A glutamate on a helix, close to a loop with two prolines, is the most distinctive feature of this site on prolactin, the target. The binder is a nanobody, which usually grips its target with three variable loops, CDR1, CDR2 and CDR3. Both chains are numbered sequentially from the first residue shown.

Target, prolactin: MDIKGKGSLLLLAVSTLVLCQNVASNPICLQDTRCQAFLQDLYYKALFSTMEMQFNSLELFMKITKQYSQNLVFHIPGIRSCHTAQIPVPASQQEAELLQHKDIIHVVIRLLRSWDEPLTSLALEAHRLPKLQDFFSLKRGSISQTHRELTQLAKRLARHLDPETTDNVDYASWSGLQLLQASDEKTFHTTFYNTVRCLLIDSQKIESLLVFLNCKISPDNCNDVPVPFVSEKHFNDTSSAII
Binder, starting design: QVQLVESGGGPVEAGGSLRLSCAASGRTDRIFAMAWFRQAPGKEREFLSVLSLLSNETSIADSVKGRFTMSRDPAKITVYLQMNGLKPEDTAVYYCAASTRVSSRDGTKPSDYNDWGQGTQVTVSS

Computed backbone of the complex, before any changes:
Amino acid sequence: MDIKGKGSLLLLAVSTLVLCQNVASNPICLQDTRCQAFLQDLYYKALFSTMEMQFNSLELFMKITKQYSQNLVFHIPGIRSCHTAQIPVPASQQEAELLQHKDIIHVVIRLLRSWDEPLTSLALEAHRLPKLQDFFSLKRGSISQTHRELTQLAKRLARHLDPETTDNVDYASWSGLQLLQASDEKTFHTTFYNTVRCLLIDSQKIESLLVFLNCKISPDNCNDVPVPFVSEKHFNDTSSAII
Amino acid sequence: QVQLVESGGGPVEAGGSLRLSCAASGRTDRIFAMAWFRQAPGKEREFLSVLSLLSNETSIADSVKGRFTMSRDPAKITVYLQMNGLKPEDTAVYYCAASTRVSSRDGTKPSDYNDWGQGTQVTVSS
């Protein structure tokens, strides 16, 4: 593990952030090598936020599985579906190499925007999981907070990678609210469980997309972290490794 | 495989409007682009418009720019072609196409697409 690389990146990120902020009102700095280092800083901050969201989502998934697994009911139509499944994601580094930087970051933003409503709804309904209240009462590791931070970092990356970036972000509509609000506790537990499962899948997709993006920003980084194939079907077929 | 079903064609008077729909089903999780082509009798398929489902960007052929607009349903894999100011020269079979491969090509050729709908007839009377 390269601890020296992490420390050096953080120091470079602080220095380049200050310089780019001083020139941030002047977009011509996007071609500057100092603004390239600023983009690298944004990338690593986004990656760290993604990893934090992923770890917190995994902890939640494990706790709900442990405490509620005997009450799950999977025969209800659509209860195993993920609302983001129709968002196309490059499945390999080879496919990602055919894409521009802006395409990769816009998929990340589209995935993140698709989670605004489900995460709000999970937070509002969390009181119905009394066995998990110690997890929800801790501020450290808030999934909603890391989602907001990551969303802002991704938007900052997008503005530097695509000057034509707009605030009108396409997203996958989430239809799970009725099932999440079901009075039947088995339907509620299963829907909450499945929504967290889908979040974990998408956090892995976002991590892979950021790794792909980093490889395109700096080709030397293509060999530092293996780029996994990410798909909902593959993840579901290996779900025993998660459960 | 992706299955594509076009609808919304039919007869229309010159100057009128039609909105074509193309609904995708099957393995839609790998659709990266969807496009509209048309084929008049005795002619080759003509590119009209393409939407990247990855970038959500559209491109439209110069021959129909200003009259035709491509869009999608944000909730599902359905694309639309809004056709305004229709002329008898627009009479053709209109095809929906999909690509399940990532490509750096601009998507203006039929060979860029690996799945096709059956087509819907548009007939514009004078």
């Amino acid at each position: 593990m390269d601890i020296k690389g992490k420390g050096s990146l953080l120091l470079l990120a602080v220095s380049t952030l200050v310089l780019c902020q001083n020139v941030a009102s002047n977009p011509i700095c996007l071609q500057d090598t100092r603004c390239q280092a600023f983009l690298q800083d944004l990338y690593y901050k986004a990656l760290f936020s993604t990893m934090e969201m992923q770890f917190n989502s995994l902890e939640l998934f494990m706790k709900i599985t442990k405490q509620y697994s005997q009450n799950l009911v999977f025969h209800i139509p659509g209860i195993r579906s993920c609302h983001t499944a129709q968002i196309p994601v490059p499945a390999s580094q080879q496919e990602a190499e055919l894409l521009q930087h802006k395409d990769i970051i816009h998929v990340v933003i589209r995935l993140l925007r698709s989670w605004d409503e489900p995460l709000t709804s999970l937070a509002l309904e969390a009181h119905r999981l009394p066995k998990l209240q110690d997890f929800f009462s801790l501020k450290r590791g808030s999934i909603s907070q890391t989602h907001r931070e990551l969303t802002q970092l991704a938007k900052r990356l997008a503005r530097h990678l695509d000057p034509e970036t707009t605030d009108n972000v396409d997203y996958a509509s989430w239809s799970g609210l009725q099932l999440l609000q079901a009075s039947d506790e088995k339907t509620f537990h299963t829907t909450f469980y499945n929504t967290v499962r889908c979040l974990l899948i998408d956090s892995q997709k976002i991590e892979s997309l950021l790794v792909f993006l980093n490889c395109k920003i700096s080709p030397d980084n293509c060999n530092d972290v293996p780029v996994p194939f990410v798909s909902e079907k593959h993840f579901n077929d290996t779900s025993s490794a998660i459960i | 495989q992706v299955q594509l079903v076009e609808s919304g064609g039919g007869p229309v008077e010159a100057g009128g409007s039609l909105r074509l729909s193309c609904a995708a089903s099957g393995r839609t999780d790998r659709i990266f682009a969807m496009a509209w082509f048309r084929q008049a009798p005795g002619k080759e398929r003509e590119f009209l418009s393409v939407l990247s489902l990855l970038s959500n960007e559209t491109s439209i052929a110069d021959s129909v720019k200003g009259r035709f607009t491509m869009s999608r349903d944000p909730a599902k894999i359905t694309v639309y072609l809004q056709m305004n100011g229709l002329k008898p020269e627009d009479t053709a079979v209109y095809y929906c196409a999909a690509s399940t491969r990532v490509s750096s090509r601009d998507g203006t050729k039929p060979s860029d697409y690996n799945d096709w709908g059956q087509g819907t007839q548009v007939t514009v009377s004078s």

The glutamate is the target's Glu95. Its helix also carries Leu98, Lys102, Asp103, Val107 and Arg110, so greasy and charged residues sit side by side. The nearby loop includes Pro88, Val89 and Pro90. Every structure and every outcome here is a model's reasonable guess, not a laboratory measurement. The starting design is the first "best design so far", and the model cannot place it on prolactin with confidence, so its contacts cannot be read.

My supervisor asks for a check: is the mutant with Phe32 to Ile in CDR1 and Leu53 to Trp in CDR2 a better binder than the best design so far?

Result: No, it is predicted to be a poorer binder, and the start is kept. One mutation removes an aromatic ring and the other adds a large one. Neither design has a trustworthy placement, so the loss cannot be assigned to either.

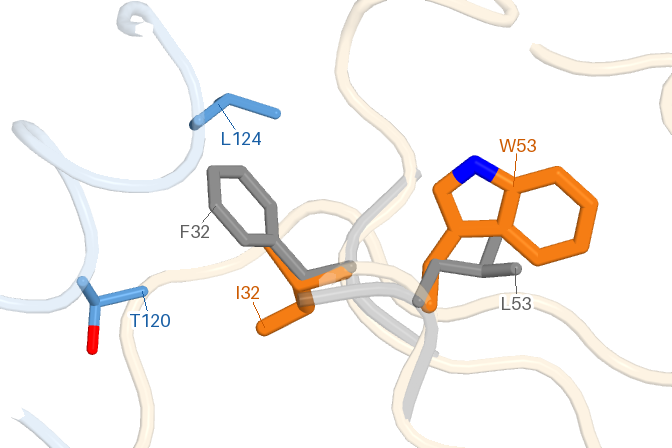
Phe32 to Ile and Leu53 to Trp, with old side chains gray, new ones orange and the target's Thr120 and Leu124 blue; the old binder is laid onto the new pose. Only one of the repeated predictions is pictured each time, with dashes for its possible hydrogen bonds; the discussion ignores those that don't recur across predictions.

Predict the consequence of the mutation Ser103 to Gly, in the binder's CDR3, for target engagement.

Result: Probably weaker engagement, so the best design so far does not change. Glycine removes a small polar side chain and makes the backbone more flexible. That freedom may cost the loop some order, but no reliable contacts exist to test the idea.

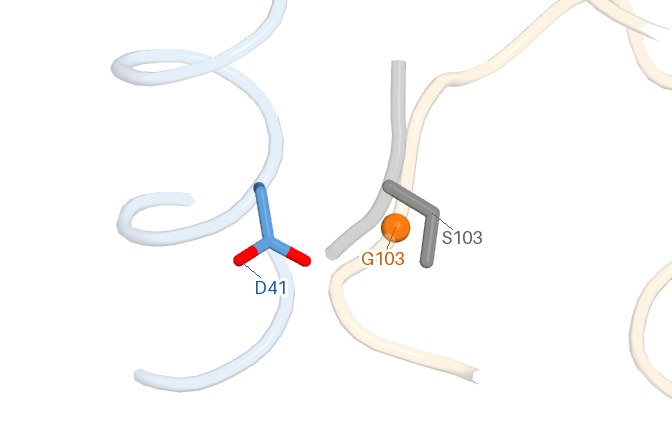
Ser103 to Gly, with the target's Asp41 drawn and the old binder laid onto the new pose.

Do the paired CDR1 mutations Arg27 to Ile and Arg30 to Glu improve binding to the target?

Result: No, the predicted binding gets worse, and both arginines stay. The pair removes two positive charges and adds a negative one. On a site containing Glu95 and Asp103, that shift is plausibly unhelpful, though the two mutations are not separated.

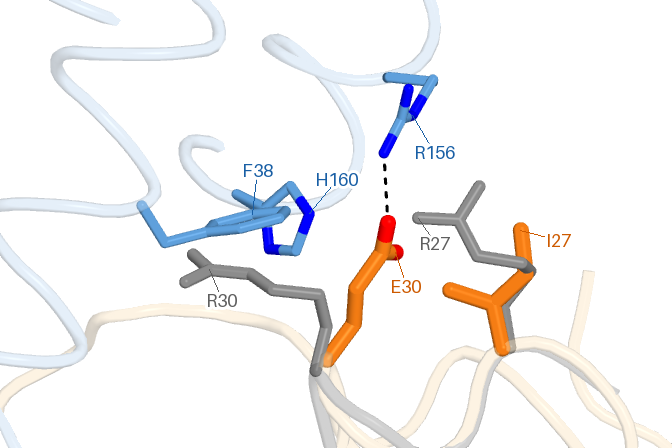
Arg30 to Glu and Arg27 to Ile, with the target's Phe38, Arg156 and His160 drawn and the old binder laid onto the new pose.

Would swapping the best design so far for the mutant with Thr28 to Ser (CDR1), Leu53 to Pro (CDR2) and Val102 to Ala (CDR3) improve our hit against the target?

Result: No, a setback is predicted, and the swap is not made. Two of the three mutations trim a side chain, while proline stiffens the backbone of CDR2. With three loops altered at once and no dependable pose, the cause stays open.

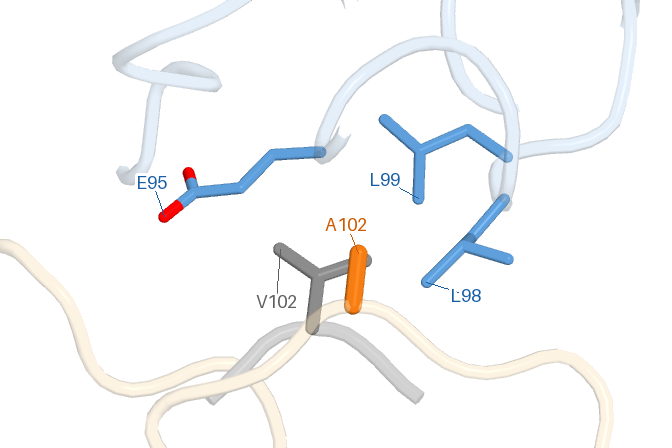
Val102 to Ala, with the target's Glu95, Leu98 and Leu99 drawn.

After the mutation Leu54 to Tyr in CDR2, is the binding to the target going down?

Result: Yes, it is expected to go down, and Leu54 remains. Tyrosine is bulkier than leucine and brings a polar hydroxyl group. This is a single mutation, so the predicted loss belongs to it, but whether size or polarity matters more cannot be read from the models.

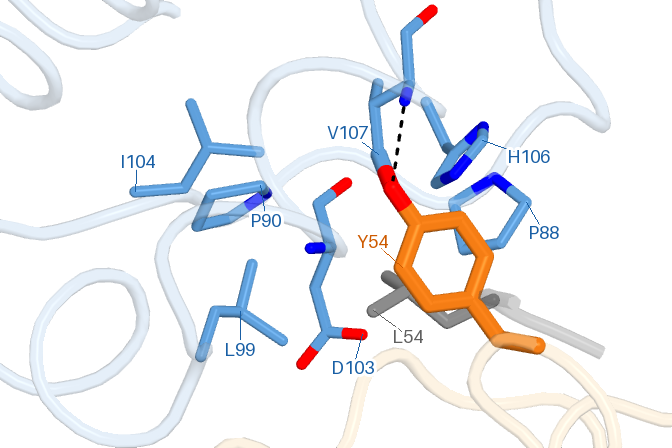
Leu54 to Tyr, with the target's Pro88, Pro90, Leu99, Asp103, Ile104, His106 and Val107 drawn.

Is the mutant with Leu53 to Asp and Asn56 to Arg, both in CDR2, a stronger or weaker binder than the best design so far?

Result: Weaker, by prediction, so the start still leads. A greasy side chain becomes an acid, and a neutral polar one becomes a long positive one. Burying new charge is often costly, but the model gives no firm contacts to show that this happens here.

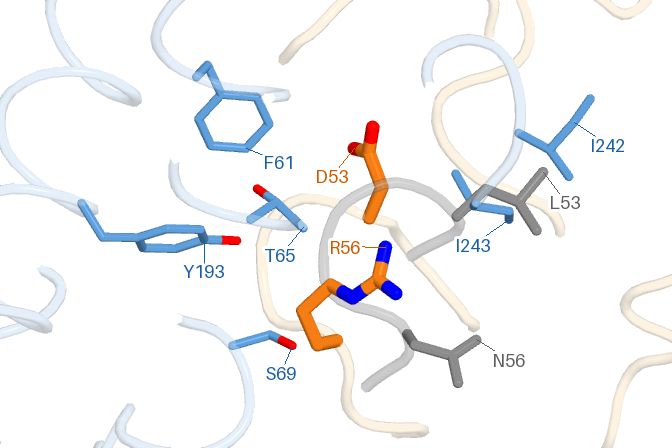
Leu53 to Asp and Asn56 to Arg, with the target's Phe61, Thr65, Ser69, Tyr193, Ile242 and Ile243 drawn and the old binder laid onto the new pose.

Another check, please: is the mutant with Phe32 to Ile (CDR1), Leu53 to Met and Leu54 to Ala (both CDR2) a better binder than the best design so far?

Result: No, it is modelled as a poorer binder and is set aside. All three new side chains are still nonpolar, so greasiness alone is evidently not enough. Shape and size may count too, but the trio cannot be untangled.

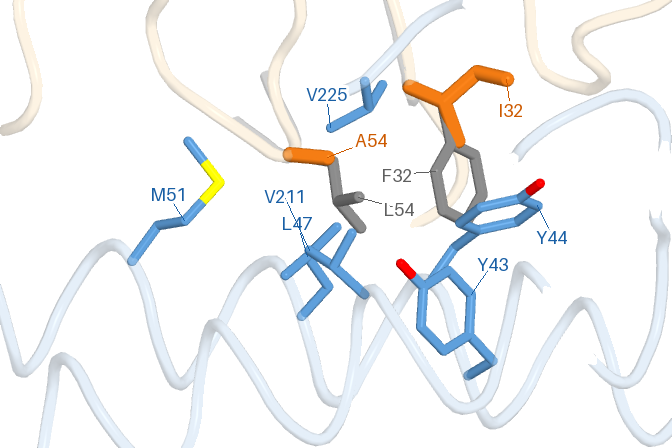
Leu54 to Ala and Phe32 to Ile, with the target's Tyr43, Tyr44, Leu47, Met51, Val211 and Val225 drawn and the old binder laid onto the new pose.

Predict the consequence of Thr100 to Ser, in CDR3, for target engagement.

Result: Probably weaker engagement, and Thr100 is retained. The mutation keeps the hydroxyl and removes only a methyl group. No contact in the models explains why so small a change should matter.

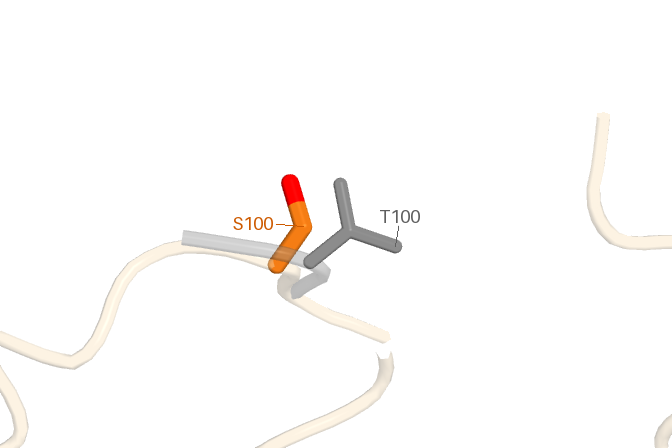
Thr100 to Ser, with no target residue close enough to be drawn.

Does Phe32 to Tyr, in CDR1, improve binding to the target?

Result: No, the model expects worse binding, and Phe32 stays. The ring is preserved and a hydroxyl is added, so the extra polarity may be what is unwelcome. The uncertain placement keeps that a guess.

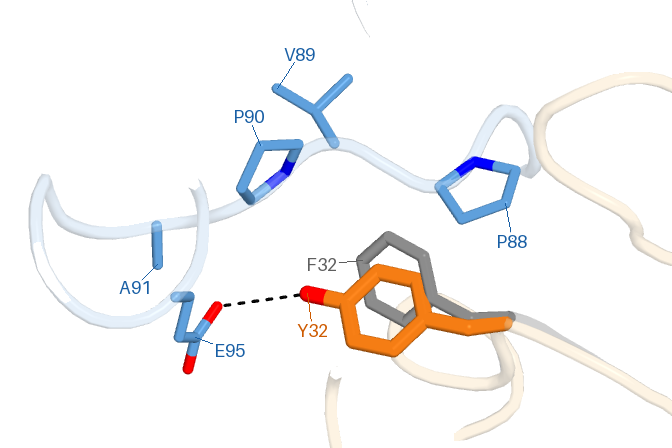
Phe32 to Tyr, with the target's Pro88, Val89, Pro90, Ala91 and Glu95 drawn and the old binder laid onto the new pose.

Would swapping the best design so far for the mutant with Leu53 to Pro, Glu57 to Met (both CDR2) and Ser104 to Thr (CDR3) improve our hit against the target?

Result: No, the prediction is a setback, and the start is kept again. The mutant combines a stiffer backbone, a lost negative charge and an extra methyl group. Nothing in the models says which of these does the harm.

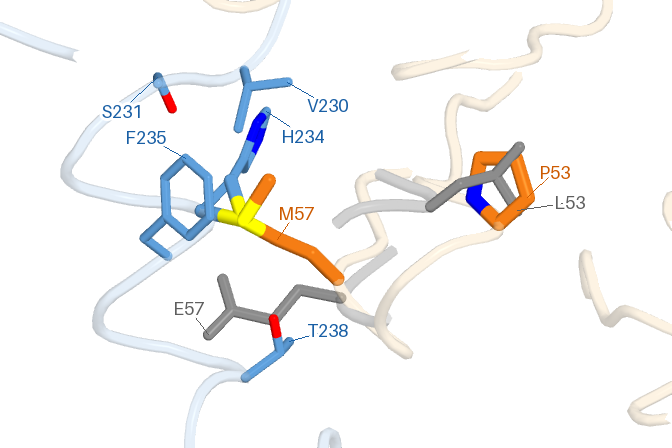
Glu57 to Met and Leu53 to Pro, with the target's Val230, Ser231, His234, Phe235 and Thr238 drawn and the old binder laid onto the new pose.

With Ile31 to Met in CDR1, is the binding to the target going down?

Result: Yes, a drop is predicted, so Ile31 remains. Methionine is also greasy but longer and more flexible. That flexibility may be a cost, though no contact supports the idea directly.

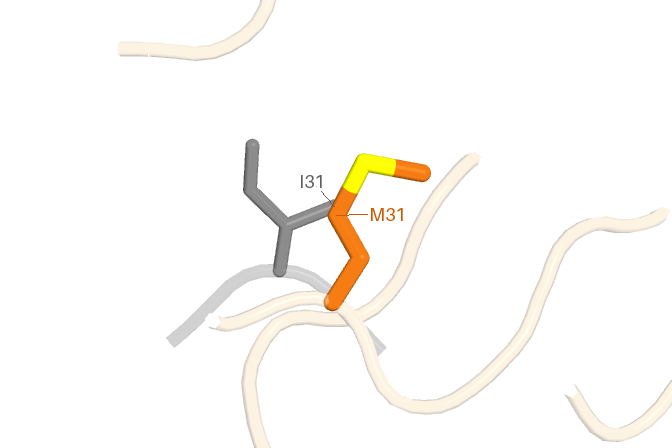
Ile31 to Met, with no target residue close enough to be drawn.

Is the mutant with Asn56 to Leu (CDR2) and Tyr113 to Phe (CDR3) a stronger or weaker binder than the best design so far?

Result: Stronger, by prediction, and it becomes the best design so far. The model now places the binder well enough to read contacts. Leu56 lies against the target's Arg110 and Asp170, while Phe113 has no lasting contact with the target. Both mutations reduce polarity, which may help, but the gain cannot be divided between them.

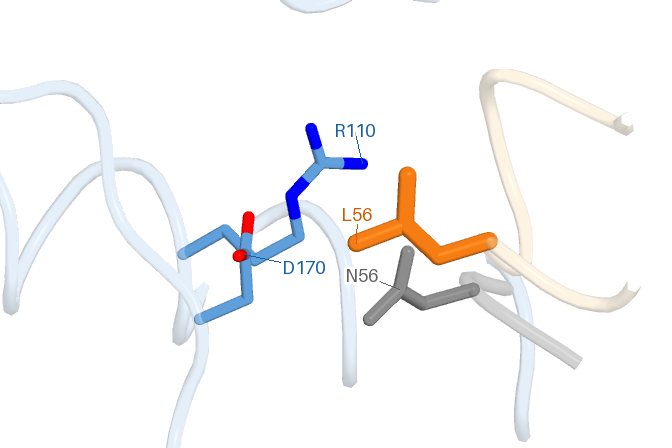
Asn56 to Leu, with the target's Arg110 and Asp170 drawn.

One more to check: is the mutant with Gly107 to Arg, in CDR3, a better binder than the best design so far?

Result: Yes, it is predicted to be the better binder, and it is carried forward. The contacts do not explain this. Neither Gly107 nor Arg107 holds the target steadily, and the binder's Arg105 even loses a hydrogen bond to the backbone of the target's Leu98 and its packing on Leu99.

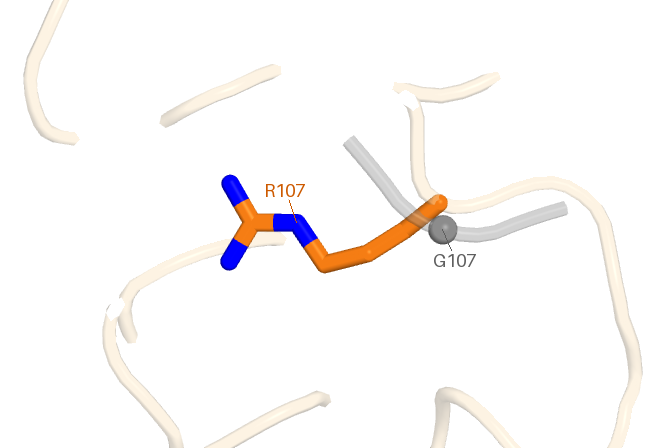
Gly107 to Arg, with no target residue close enough to be drawn.

Predict the consequence of Glu57 to Lys (CDR2), Val102 to Pro and Arg105 to Asp (both CDR3) for target engagement.

Result: Probably stronger engagement, and this mutant takes over as the best design so far. Glu57 has only a marginal contact with the target's Lys102, and Lys57 puts a like charge near it, which looks unfavorable. Pro102 keeps the contacts of Val102 with the target's Glu95 and Leu99 but gives up Leu98. Residue 105 has no steady contact before or after. Meanwhile the unchanged Ser104 gains packing on the target's Leu99 and Gln100 and a hydrogen bond to the backbone of Gln100. Those gains may outweigh the like charges, but no single mutation can claim them.

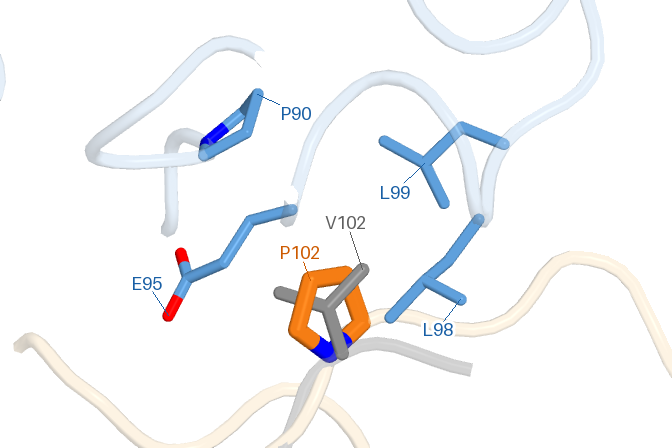
Val102 to Pro, with the target's Pro90, Glu95, Leu98 and Leu99 drawn.

Does Leu54 to Glu, in CDR2, improve binding to the target?

Result: No, it makes the predicted binding much worse, and Leu54 stays. Leu54 rests against the target's Leu99, Asp103 and Val107. Glutamate would bring a negative charge to a greasy patch beside an acid, which likely explains the large loss. The model no longer finds a dependable placement.

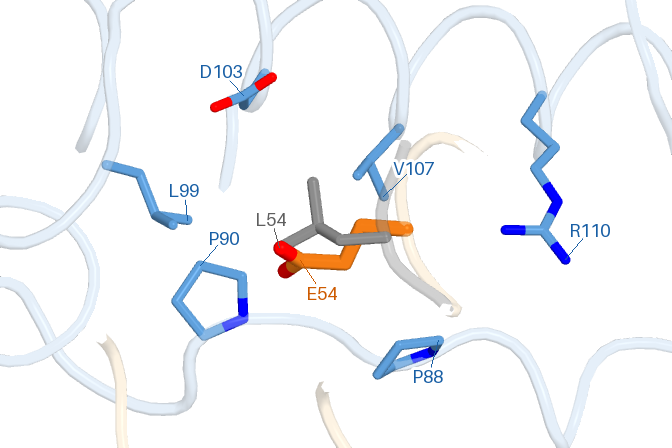
Leu54 to Glu, with the target's Pro88, Pro90, Leu99, Asp103, Val107 and Arg110 drawn and the mutant laid onto the earlier design's pose.

Would swapping the best design so far for the Pro102 to Trp mutant, changed in CDR3, improve our hit against the target?

Result: No, a large setback is predicted, and Pro102 is kept. Pro102 packs against the target's Glu95 and Leu99. Tryptophan is much larger and probably does not fit in the same space; confidence in the binder's placement is lost.

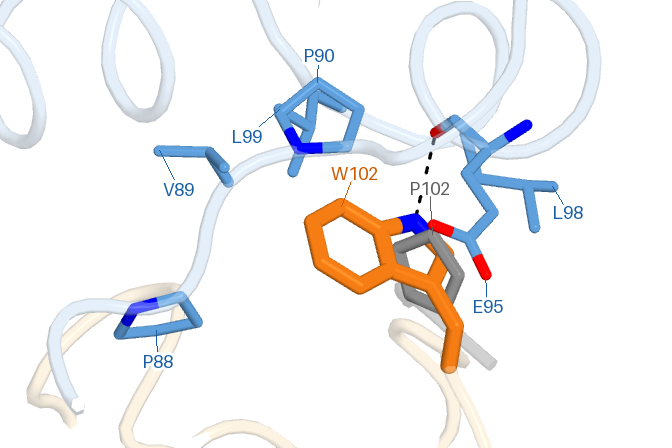
Pro102 to Trp, with the target's Pro88, Val89, Pro90, Glu95, Leu98 and Leu99 drawn.

The overall best is therefore the mutant carrying Leu56, Lys57, Pro102, Asp105, Arg107 and Phe113. It is predicted to be far better than the start, with moderate confidence in its interface.

Binder, final design: QVQLVESGGGPVEAGGSLRLSCAASGRTDRIFAMAWFRQAPGKEREFLSVLSLLSLKTSIADSVKGRFTMSRDPAKITVYLQMNGLKPEDTAVYYCAASTRPSSDDRTKPSDFNDWGQGTQVTVSS

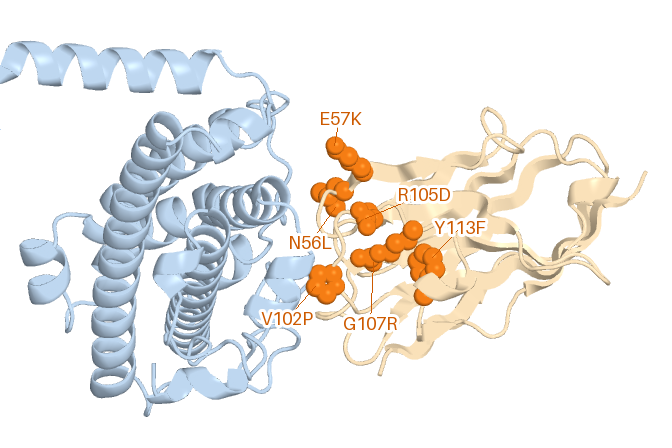
The whole final complex, with the target pale blue, the binder pale orange and the side chains that differ from the start shown as orange spheres.

What does this target want from a binder? The predictions favor a greasy CDR2 flanked by well-placed polar groups. Leu54 packs on the target's Leu99, Asp103 and Val107; tyrosine and glutamate each lose there on their own, and alanine loses in company. Leu53 packs on Pro88, and its backbone hydrogen-bonds to Arg110; every replacement tried loses, though always alongside other mutations. Leucine at 56 suits Arg110 and Asp170, with its share of the gain unproven.

In CDR1, Phe32 packs on the target's Pro88 and Val89, and even tyrosine is predicted to be worse. Arg30 forms a salt bridge with Glu95 and a hydrogen bond to the backbone of Val89, so a positive side chain makes sense there. In the framework, Arg72 pairs with Asp170 despite the nearby Arg110, and Ile77 packs on Gln86.

In CDR3, position 102 favors something compact, and tryptophan is best avoided. Ser104 deserves protection: it hydrogen-bonds to Asp103 and to the backbones of Leu98 and Gln100. Lys57 remains questionable because it sits near the target's Lys102, and its own effect is never isolated. Finally, Thr100, Ser103 and Ile31 make no listed contact in the final model, yet changing each is predicted to hurt, so a residue without visible contacts is not automatically free to change.